# Editing a minibinder against an SH2 domain

The target is an SH2 domain-containing protein from Cyprinoidei, possibly a single domain of it: MVLFFYTKDLDPQWYMGQISREEAKVSLRRVNKDGTFLVRDSSTGCTEQPYTLMVLHQQRVYNIQIRFLGNKGGYSLGSGLNGIENFSSVMDMIMHHYKTPLLLIDGIQRGGRPQRQCCLTHPAPSWPT

The starting design is a 77-residue minibinder: QNMLFDKEEEKALKKLEKLMKIAEKEGFKEKEPEKYSEIKSFINTLRESGQMSDEDLEMAKMFQEFLKAYYKKIKAQ

Modelled complex:
Amino acid sequence: MVLFFYTKDLDPQWYMGQISREEAKVSLRRVNKDGTFLVRDSSTGCTEQPYTLMVLHQQRVYNIQIRFLGNKGGYSLGSGLNGIENFSSVMDMIMHHYKTPLLLIDGIQRGGRPQRQCCLTHPAPSWPT
Amino acid sequence: QNMLFDKEEEKALKKLEKLMKIAEKEGFKEKEPEKYSEIKSFINTLRESGQMSDEDLEMAKMFQEFLKAYYKKIKAQ
């Protein structure tokens, strides 16, 4: 148990900070279960898009921006296709999606559009290898 | 206007969009209507969803290479 005050918005179990996209993918694939996830700093470097949520589902890694909409707007995921998108914290967002599936959308549409639903299931820590 | 993608994803999609605009000026839509529709639908789906899988990122790069090869073939004629 760690006795110090980190931001209650970000849990070290799933918040990886400033890691590369490729490092994050390795961590997800080590667990390799549907709904494995992590949050990393966005490479955009802007305050309106501080983080990226990465989710593994059926061997695909999805990248969804976490947007910051200002003090009163809170945080939202992507374009807002995932229901209630405004959260007061990233922690609340993650906790919500443990119980409420994310919609995962593929760019290729063949024989109808495959839409996948996936709850967050397993954090993917990338600490010691 | 919204940056719904990380830097690498946005760069790849913008490059694909630019190549598509160039292809349209060269008659790609009329000459290869099925491939044009496939790439256009792919772009539209991603922009509307605000998500990209790693397979989508790879596909965007493959579509970029297709369009570049298409240009080389047309220019050689």
């Amino acid at each position: 148990m760690v006795l110090f005050f980190y931001t209650k918005d970000l849990d070290p179990q799933w918040y990886m900070g400033q890691i590369s996209r490729e490092e994050a993918k390795v961590s997800l694939r080590r667990v390799n279960k549907d709904g494995t996830f992590l949050v990393r700093d966005s490479s955009t470097g802007c305050t309106e898009q501080p983080y990226t949520l990465m989710v593994l589902h059926q061997q695909r890694v999805y990248n969804i921006q976490i947007r910051f909409l200002g003090n009163k707007g809170g945080y939202s995921l992507g374009s807002g296709l995932n229901g209630i998108e405004n959260f007061s914290s990233v922690m609340d967002m993650i906790m919500h999606h443990y119980k409420t599936p994310l919609l995962l959308i593929d760019g290729i549409q063949r024989g109808g559009r495959p839409q996948r639903q996936c709850c967050l299931t397993h954090p993917a820590p990338s600490w010691p290898t | 206007q919204n940056m719904l993608f990380d830097k690498e994803e946005e760069k790849a999609l913008k490059k694909l969009e630019k190549l598509m605009k160039i292809a349209e000026k060269e008659g790609f839509k009329e000459k290869e209507p099925e491939k044009y529709s496939e790439i256009k639908s792919f772009i539209n789906t991603l922009r509307e969803s605000g998500q990209m899988s790693d397979e989508d990122l790879e596909m965007a790069k493959m579509f970029q290479e297709f369009l570049k090869a298409y240009y080389k073939k047309i220019k050689a004629q």

The site is rich in positive charge, from target Arg21, Lys25, Arg29, Arg40 and Arg60. It also offers a strand running from Arg60 to Gln65 and a largely nonpolar stretch from Leu103 to Ile108. In the starting design, binder Asp6, Glu8, Glu9, Asp54 and Glu55 form salt bridges, and binder residues 51 to 53 lie along the target strand. Binder Phe42, Thr45, Leu46, Met59 and Phe63, on helices 2 and 3, gather around target Gly107 and Ile108.

All structures and outcomes here come from prediction, with no measured affinities behind them. Each design edits the baseline, which is the best binder so far, and is compared with it.

## 1. Serine 53 to aspartate

Changing serine 53 to aspartate makes the modelled interface deteriorate sharply, and the baseline stands. Ser53, on the binder's short strand, rests against target Tyr62, whereas the variant cannot be placed reliably. A plausible inference is that this snug position cannot accommodate a charge, particularly with target Asp106 nearby.

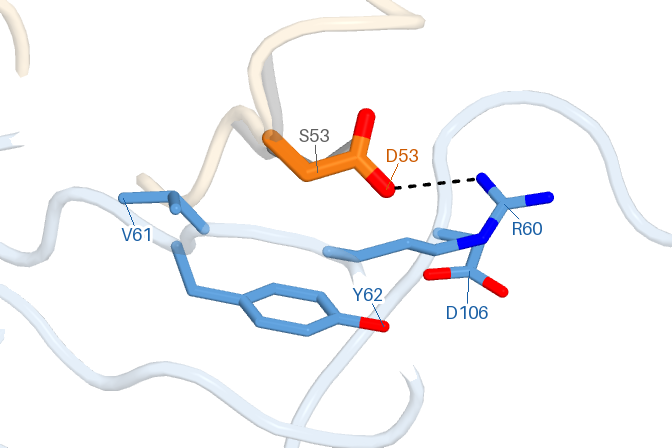
Serine 53 to aspartate, with the old side chain in gray, the new one in orange and target Arg60, Val61, Tyr62 and Asp106 in blue. The close-ups each come from a single predicted structure, whose polar contacts are dashed; only those that persist from model to model count as bonds in the text.

## 2. Glutamate 38 to methionine, aspartate 54 to alanine

Glutamate 38 to methionine with aspartate 54 to alanine is predicted to impair binding severely, so neither is kept. Binder Glu38, in helix 2, has no lasting partner on the target. Binder Asp54, at the start of helix 3, forms a salt bridge with target Lys25 and a backbone hydrogen bond with target Val61. The variant has no dependable binding position. Losing the Asp54 charge is the likelier cause, though the edits are not separated.

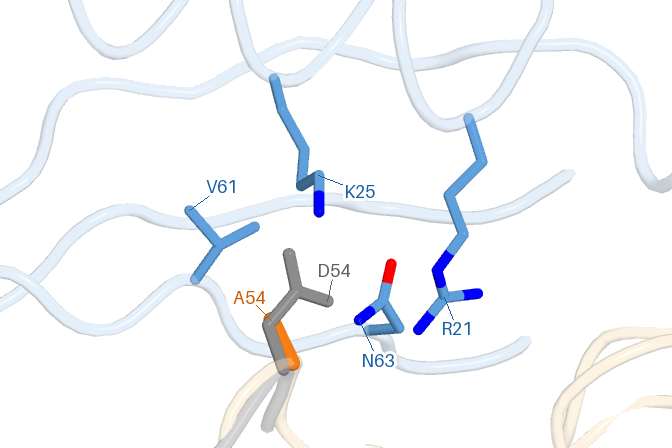
Aspartate 54 to alanine, overlaid on the baseline pose, with target Arg21, Lys25, Val61 and Asn63.

## 3. Glutamate 38 to lysine, leucine 57 to phenylalanine

With glutamate 38 changed to lysine and leucine 57 to phenylalanine, the modelled interface improves, and both edits enter the baseline. Unlike the glutamate, binder Lys38 lies against target Ile108, a contact that suits lysine's long hydrocarbon stem. In helix 3, Leu57 only grazes target Arg21, and Phe57 makes no consistent contact. The new packing may explain the gain, but either edit could contribute.

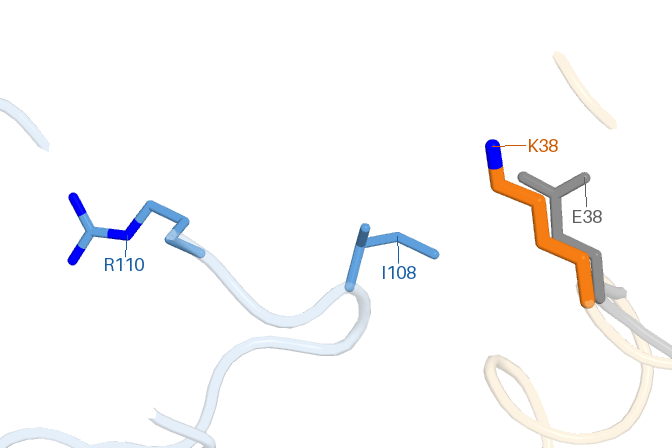
Glutamate 38 to lysine, with target Ile108 and Arg110.

## 4. Threonine 45 to asparagine, glutamate 48 to valine

Threonine 45 to asparagine plus glutamate 48 to valine, both in helix 2, gives a weaker modelled interaction and is discarded. Asn45 keeps threonine's contact with target Gly107 and adds a hydrogen bond to its backbone, while Val48 preserves the backbone bond to target Ser79. These local contacts do not explain the decline, although farther away binder Asp54 stops packing against target Lys25.

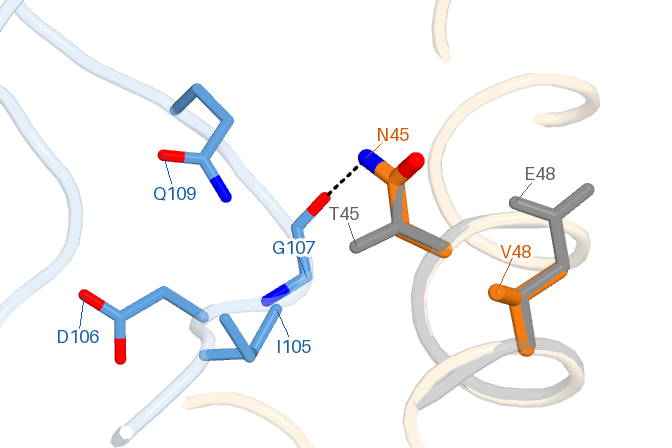
Threonine 45 to asparagine and glutamate 48 to valine, with target Ile105, Asp106, Gly107 and Gln109.

## 5. Leucine 4 to glutamine, glutamate 48 to arginine

Changing leucine 4 to glutamine and glutamate 48 to arginine leaves predicted binding about the same, so the baseline stays. In the binder's opening loop, Leu4 touches target Arg67, Gly78 and Ser79, and Gln4 trades this packing for a hydrogen bond to Ser79. Binder residue 48 loses its backbone bond to that serine. The gains and losses may cancel.

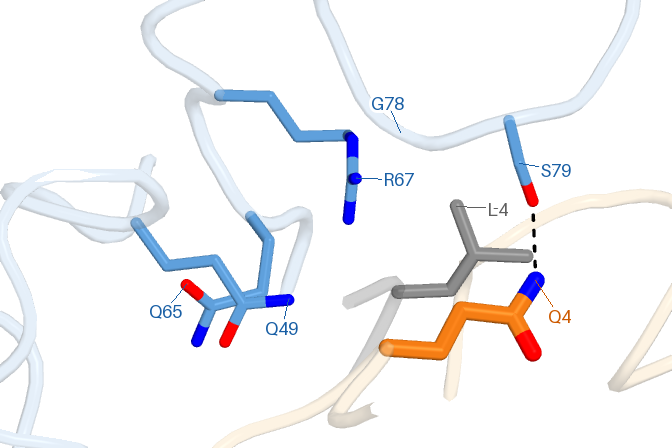
Leucine 4 to glutamine, with target Gln49, Gln65, Arg67, Gly78 and Ser79.

## 6. Lysine 7 to tyrosine, methionine 52 to asparagine

Lysine 7 to tyrosine with methionine 52 to asparagine is level with the baseline by the score and is not adopted. In helix 1, residue 7 keeps its backbone bond to target Ser43 but loses the one to target Thr44. On the binder strand, residue 52 still bonds to target Asn63. Both positions work through their backbone, which probably explains the tolerance.

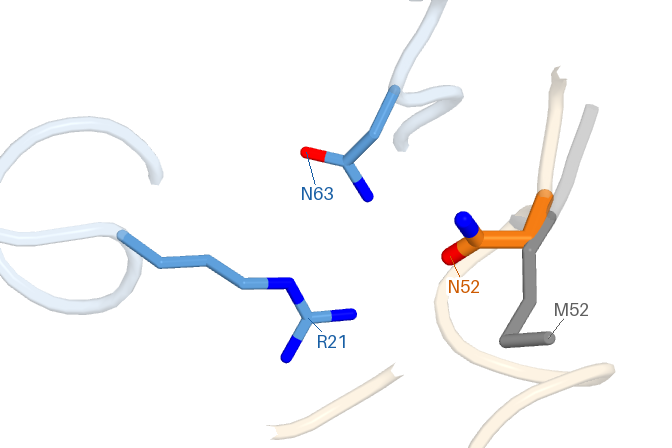
Methionine 52 to asparagine, with target Arg21 and Asn63.

## 7. Methionine 59 to isoleucine

Methionine 59 to isoleucine makes little difference to predicted binding and is not kept. The branched Ile59, in helix 3, sits against target Ile108, which Met59 only brushes in this baseline. Contacts lost in the binder's opening loop may offset the closer nonpolar fit.

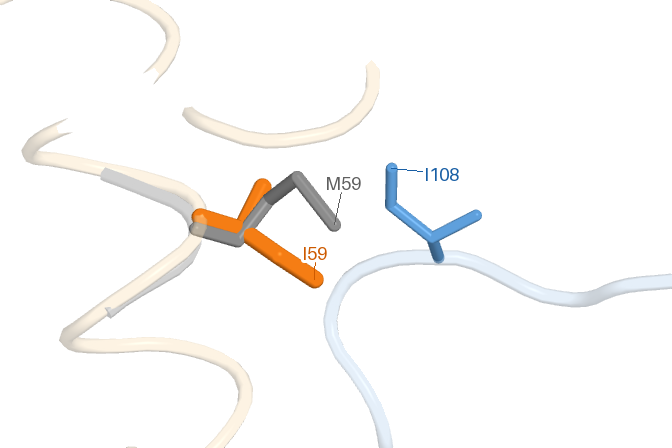
Methionine 59 to isoleucine, with target Ile108.

## 8. Phenylalanine 5 to lysine, aspartate 54 to glutamate

The design with phenylalanine 5 changed to lysine and aspartate 54 to glutamate is expected to be a far weaker binder and is dropped. In the baseline, binder Phe5 bonds through its backbone to target Gln49, and binder Asp54 engages target Arg21, Lys25, Val61 and Asn63. No trustworthy complex emerges for the variant. Glutamate keeps the charge but may be too long, or Lys5 may be repelled by the positive site.

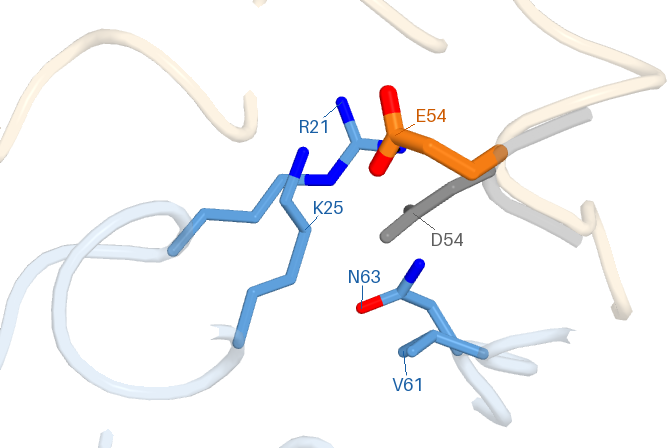
Aspartate 54 to glutamate, with target Arg21, Lys25, Val61 and Asn63.

## 9. Phenylalanine 5 to arginine

Phenylalanine 5 to arginine is inferior by the score, leaving the baseline in place. The backbone bond to target Gln49 disappears, and neighbouring binder Leu4 comes away from target Arg67 and Gly78. A positive side chain seems to unsettle this loop beside an arginine-rich surface, so Lys5 may share the blame in design 8.

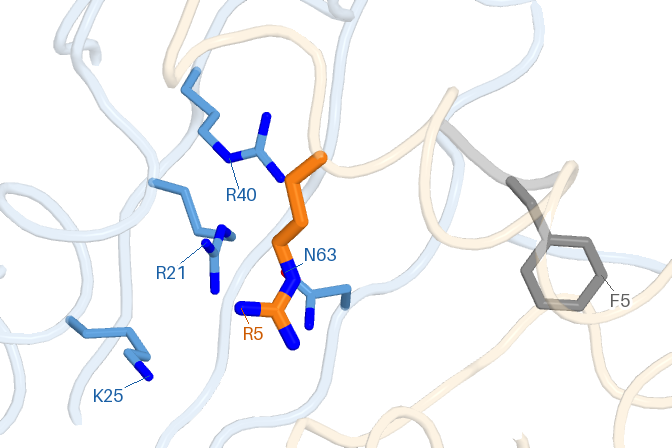
Phenylalanine 5 to arginine, with the old binder overlaid on the new pose beside target Arg21, Lys25, Arg40 and Asn63.

## 10. Aspartate 6 to glutamate, glycine 50 to glutamine

After aspartate 6 to glutamate and glycine 50 to glutamine, both in loops, the modelled interaction is about as strong as before, and neither edit is retained. Glu6 keeps the salt bridges to target Arg21 and Arg40 and adds hydrogen bonding to target Ser43. Gln50 leans on target Gly78 and Ser79, where glycine makes little contact. Binder Leu4 loses packing, however, perhaps cancelling these additions.

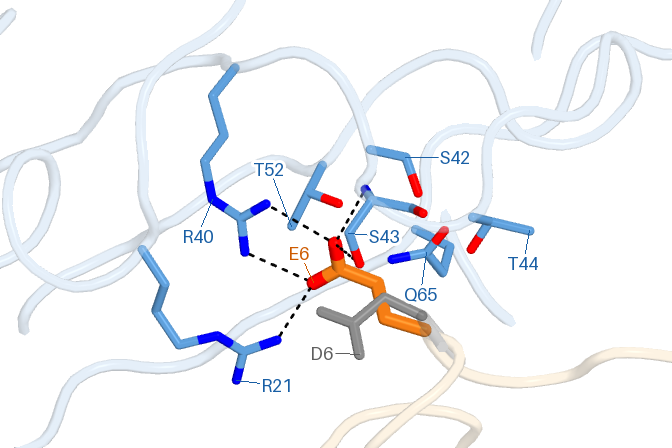
Aspartate 6 to glutamate, with target residues including Arg21, Arg40, Ser43 and Thr52.

## 11. Glutamate 55 to histidine

Glutamate 55 to histidine is predicted to improve binding and joins the baseline. In helix 3, Glu55 forms a salt bridge with target Arg60, whereas His55 lies against that arginine and hydrogen-bonds to it. The ring may suit arginine's flat charged group while costing less to remove from water. It may also ease repulsion between binder Asp54 and Asp56 and the residue they flank.

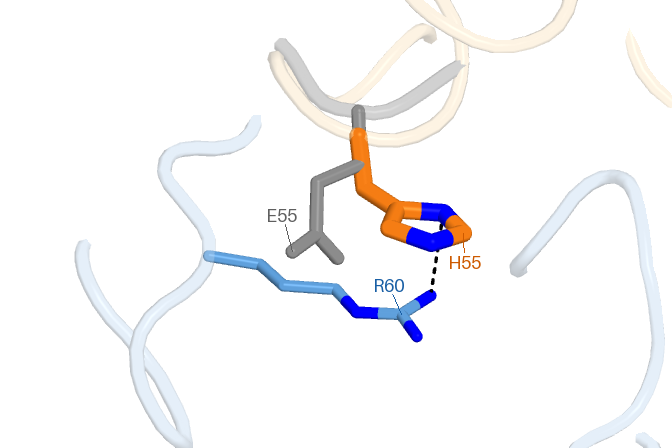
Glutamate 55 to histidine, with target Arg60.

## 12. Methionine 52 to arginine, phenylalanine 63 to aspartate

With methionine 52 changed to arginine and phenylalanine 63 to aspartate, the modelled interaction gets much weaker, and the pair is rejected. Binder Arg52 makes backbone bonds to target Asn63, which Met52 only skims in this baseline. In helix 3, Asp63 gives up the contact that Phe63 makes with target Ile108. Since position 52 tolerates asparagine in design 6, the likelier cause is a charge replacing a ring in a nonpolar cluster, though Arg52 cannot be cleared.

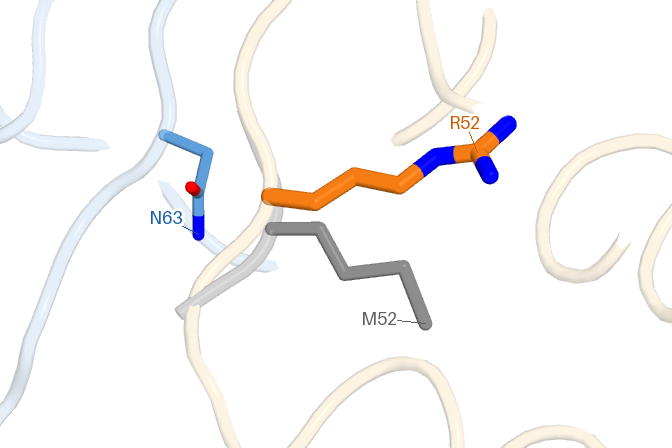
Methionine 52 to arginine, with target Asn63.

## 13. Phenylalanine 5 to threonine, aspartate 54 to arginine

Phenylalanine 5 to threonine with aspartate 54 to arginine is far inferior by the score, so the baseline holds. Binder Phe5 has only glancing contacts at this stage, while binder Asp54 pairs with target Arg29 and bonds to the backbone of target Val61. The variant finds no reliable placement. Charge reversal beside Arg29 is a likely reason, although Thr5 may contribute.

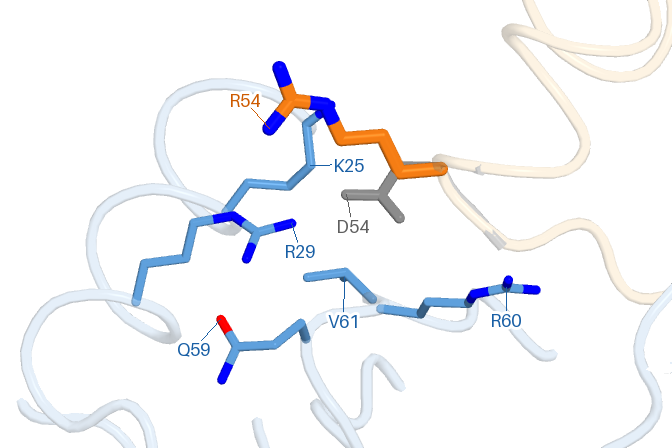
Aspartate 54 to arginine, overlaid on the baseline pose, with target Lys25, Arg29, Gln59, Arg60 and Val61.

## 14. Glutamate 9 to arginine, methionine 59 to leucine

Changing glutamate 9 to arginine and methionine 59 to leucine greatly impairs predicted binding, and both edits are set aside. Glu9, in helix 1, forms a salt bridge with target Arg21 and a hydrogen bond with target Asn63, while binder Met59 hardly reaches target Ile108. The variant's contacts are too uncertain to read. Leucine is a mild substitution where isoleucine is tolerated, so suspicion falls on repulsion between binder Arg9 and target Arg21.

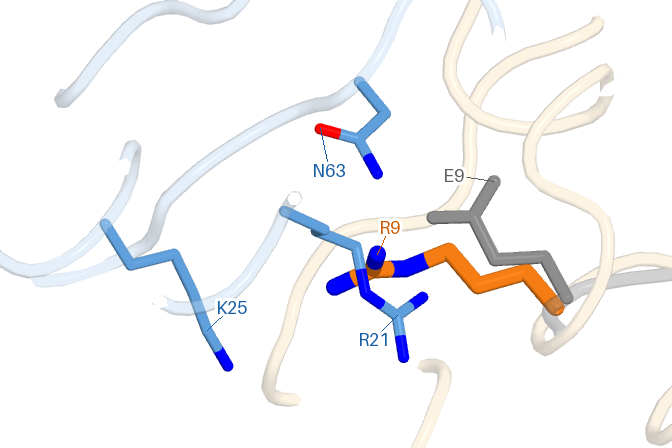
Glutamate 9 to arginine, overlaid on the baseline pose, with target Arg21, Lys25 and Asn63.

## 15. Glutamine 1 to serine, methionine 3 to phenylalanine

Glutamine 1 to serine with methionine 3 to phenylalanine strengthens the modelled interaction, and this design becomes the baseline. Binder Gln1 has no regular contact, and Ser1 merely brushes target Arg67. Binder Met3 offers a backbone bond to target Gln49, but Phe3 settles against target Gln65, Arg67 and Gly78, with binder Leu4 taking over the bond. A flat ring plausibly suits the surface formed by a glycine and long side-chain stems.

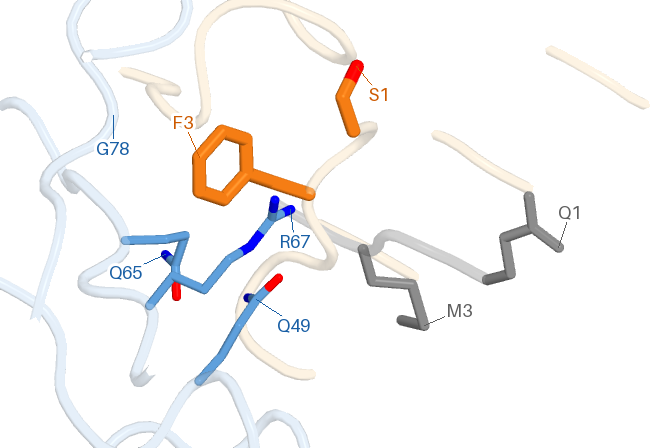
Methionine 3 to phenylalanine and glutamine 1 to serine, with target Gln49, Gln65, Arg67 and Gly78.

## 16. Phenylalanine 3 to glutamine

When phenylalanine 3 is changed to glutamine, the modelled interface deteriorates, so Phe3 stays. Gln3 loses the packing against target Gln65, Arg67 and Gly78 and, like methionine, bonds through its backbone to target Gln49. Binder Ser1 is still present, which supports the ring as the main source of the previous gain.

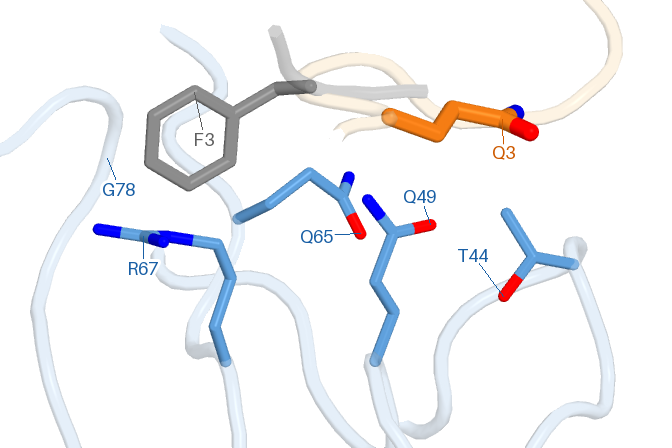
Phenylalanine 3 to glutamine, with target Thr44, Gln49, Gln65, Arg67 and Gly78.

## 17. Phenylalanine 3 to glutamate, phenylalanine 57 to tyrosine

Phenylalanine 3 to glutamate with phenylalanine 57 to tyrosine is expected to give a weaker binder and is not carried forward. Binder Glu3 also exchanges the ring's packing for a backbone bond to target Gln49, and forms no salt bridge with target Arg67. Binder residue 57 only grazes target Arg21 in either form, so the lost ring at position 3 is the probable cause.

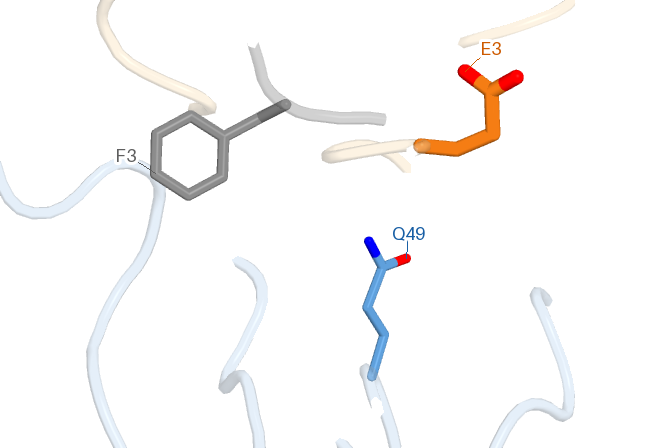
Phenylalanine 3 to glutamate, with the old binder overlaid on the new pose beside target Gln49.

## What this target wants from a binder

The best overall is design 15, far superior to the start by the score: SNFLFDKEEEKALKKLEKLMKIAEKEGFKEKEPEKYSKIKSFINTLRESGQMSDHDFEMAKMFQEFLKAYYKKIKAQ

It carries Ser1, Phe3, Lys38, His55 and Phe57, and its interface is predicted with confidence.

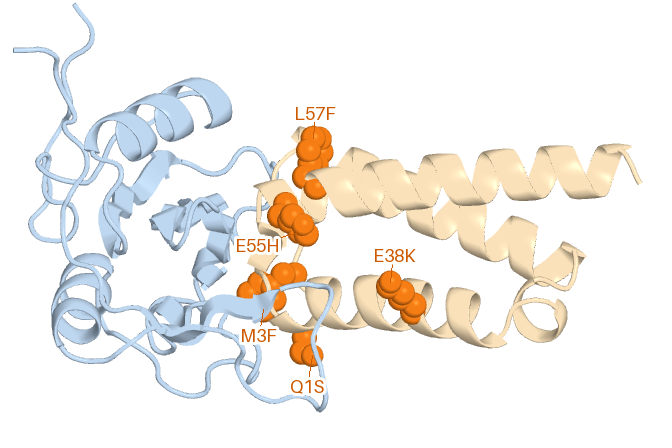
The final complex, with the target in pale blue, the binder in pale orange and side chains that differ from the start as orange spheres.

The predictions favor acidic residues facing the positive site: binder Asp6 at target Arg40, binder Glu9 at target Arg21, and binder Asp54 at target Arg29 and Val61. Position 6 appears to accept glutamate, but every design replacing Asp54 fares far worse, though each also carries another edit. Opposite charge is not always preferred, since histidine at binder position 55 outperforms glutamate against target Arg60.

They also favor an aromatic ring at binder position 3, and nonpolar cover for target Gly107 and Ile108 from binder Phe42, Leu46, Phe63 and the stem of Lys38. In the centre, binder Gly50 and Met52 pair with the target strand through their backbones, and the small, neutral binder Ser53 fits against target Tyr62. Binder Gln51 bonds to the backbone of target Leu103 and Ile105, although no edit tests it.

On the binder, the predictions argue against aspartate at 53, arginine at 5 and a flexible polar side chain at 3. Less directly, because the evidence comes from paired edits, they argue against positive charge at 9 or 54, an acid at 63, and Asn45 combined with Val48.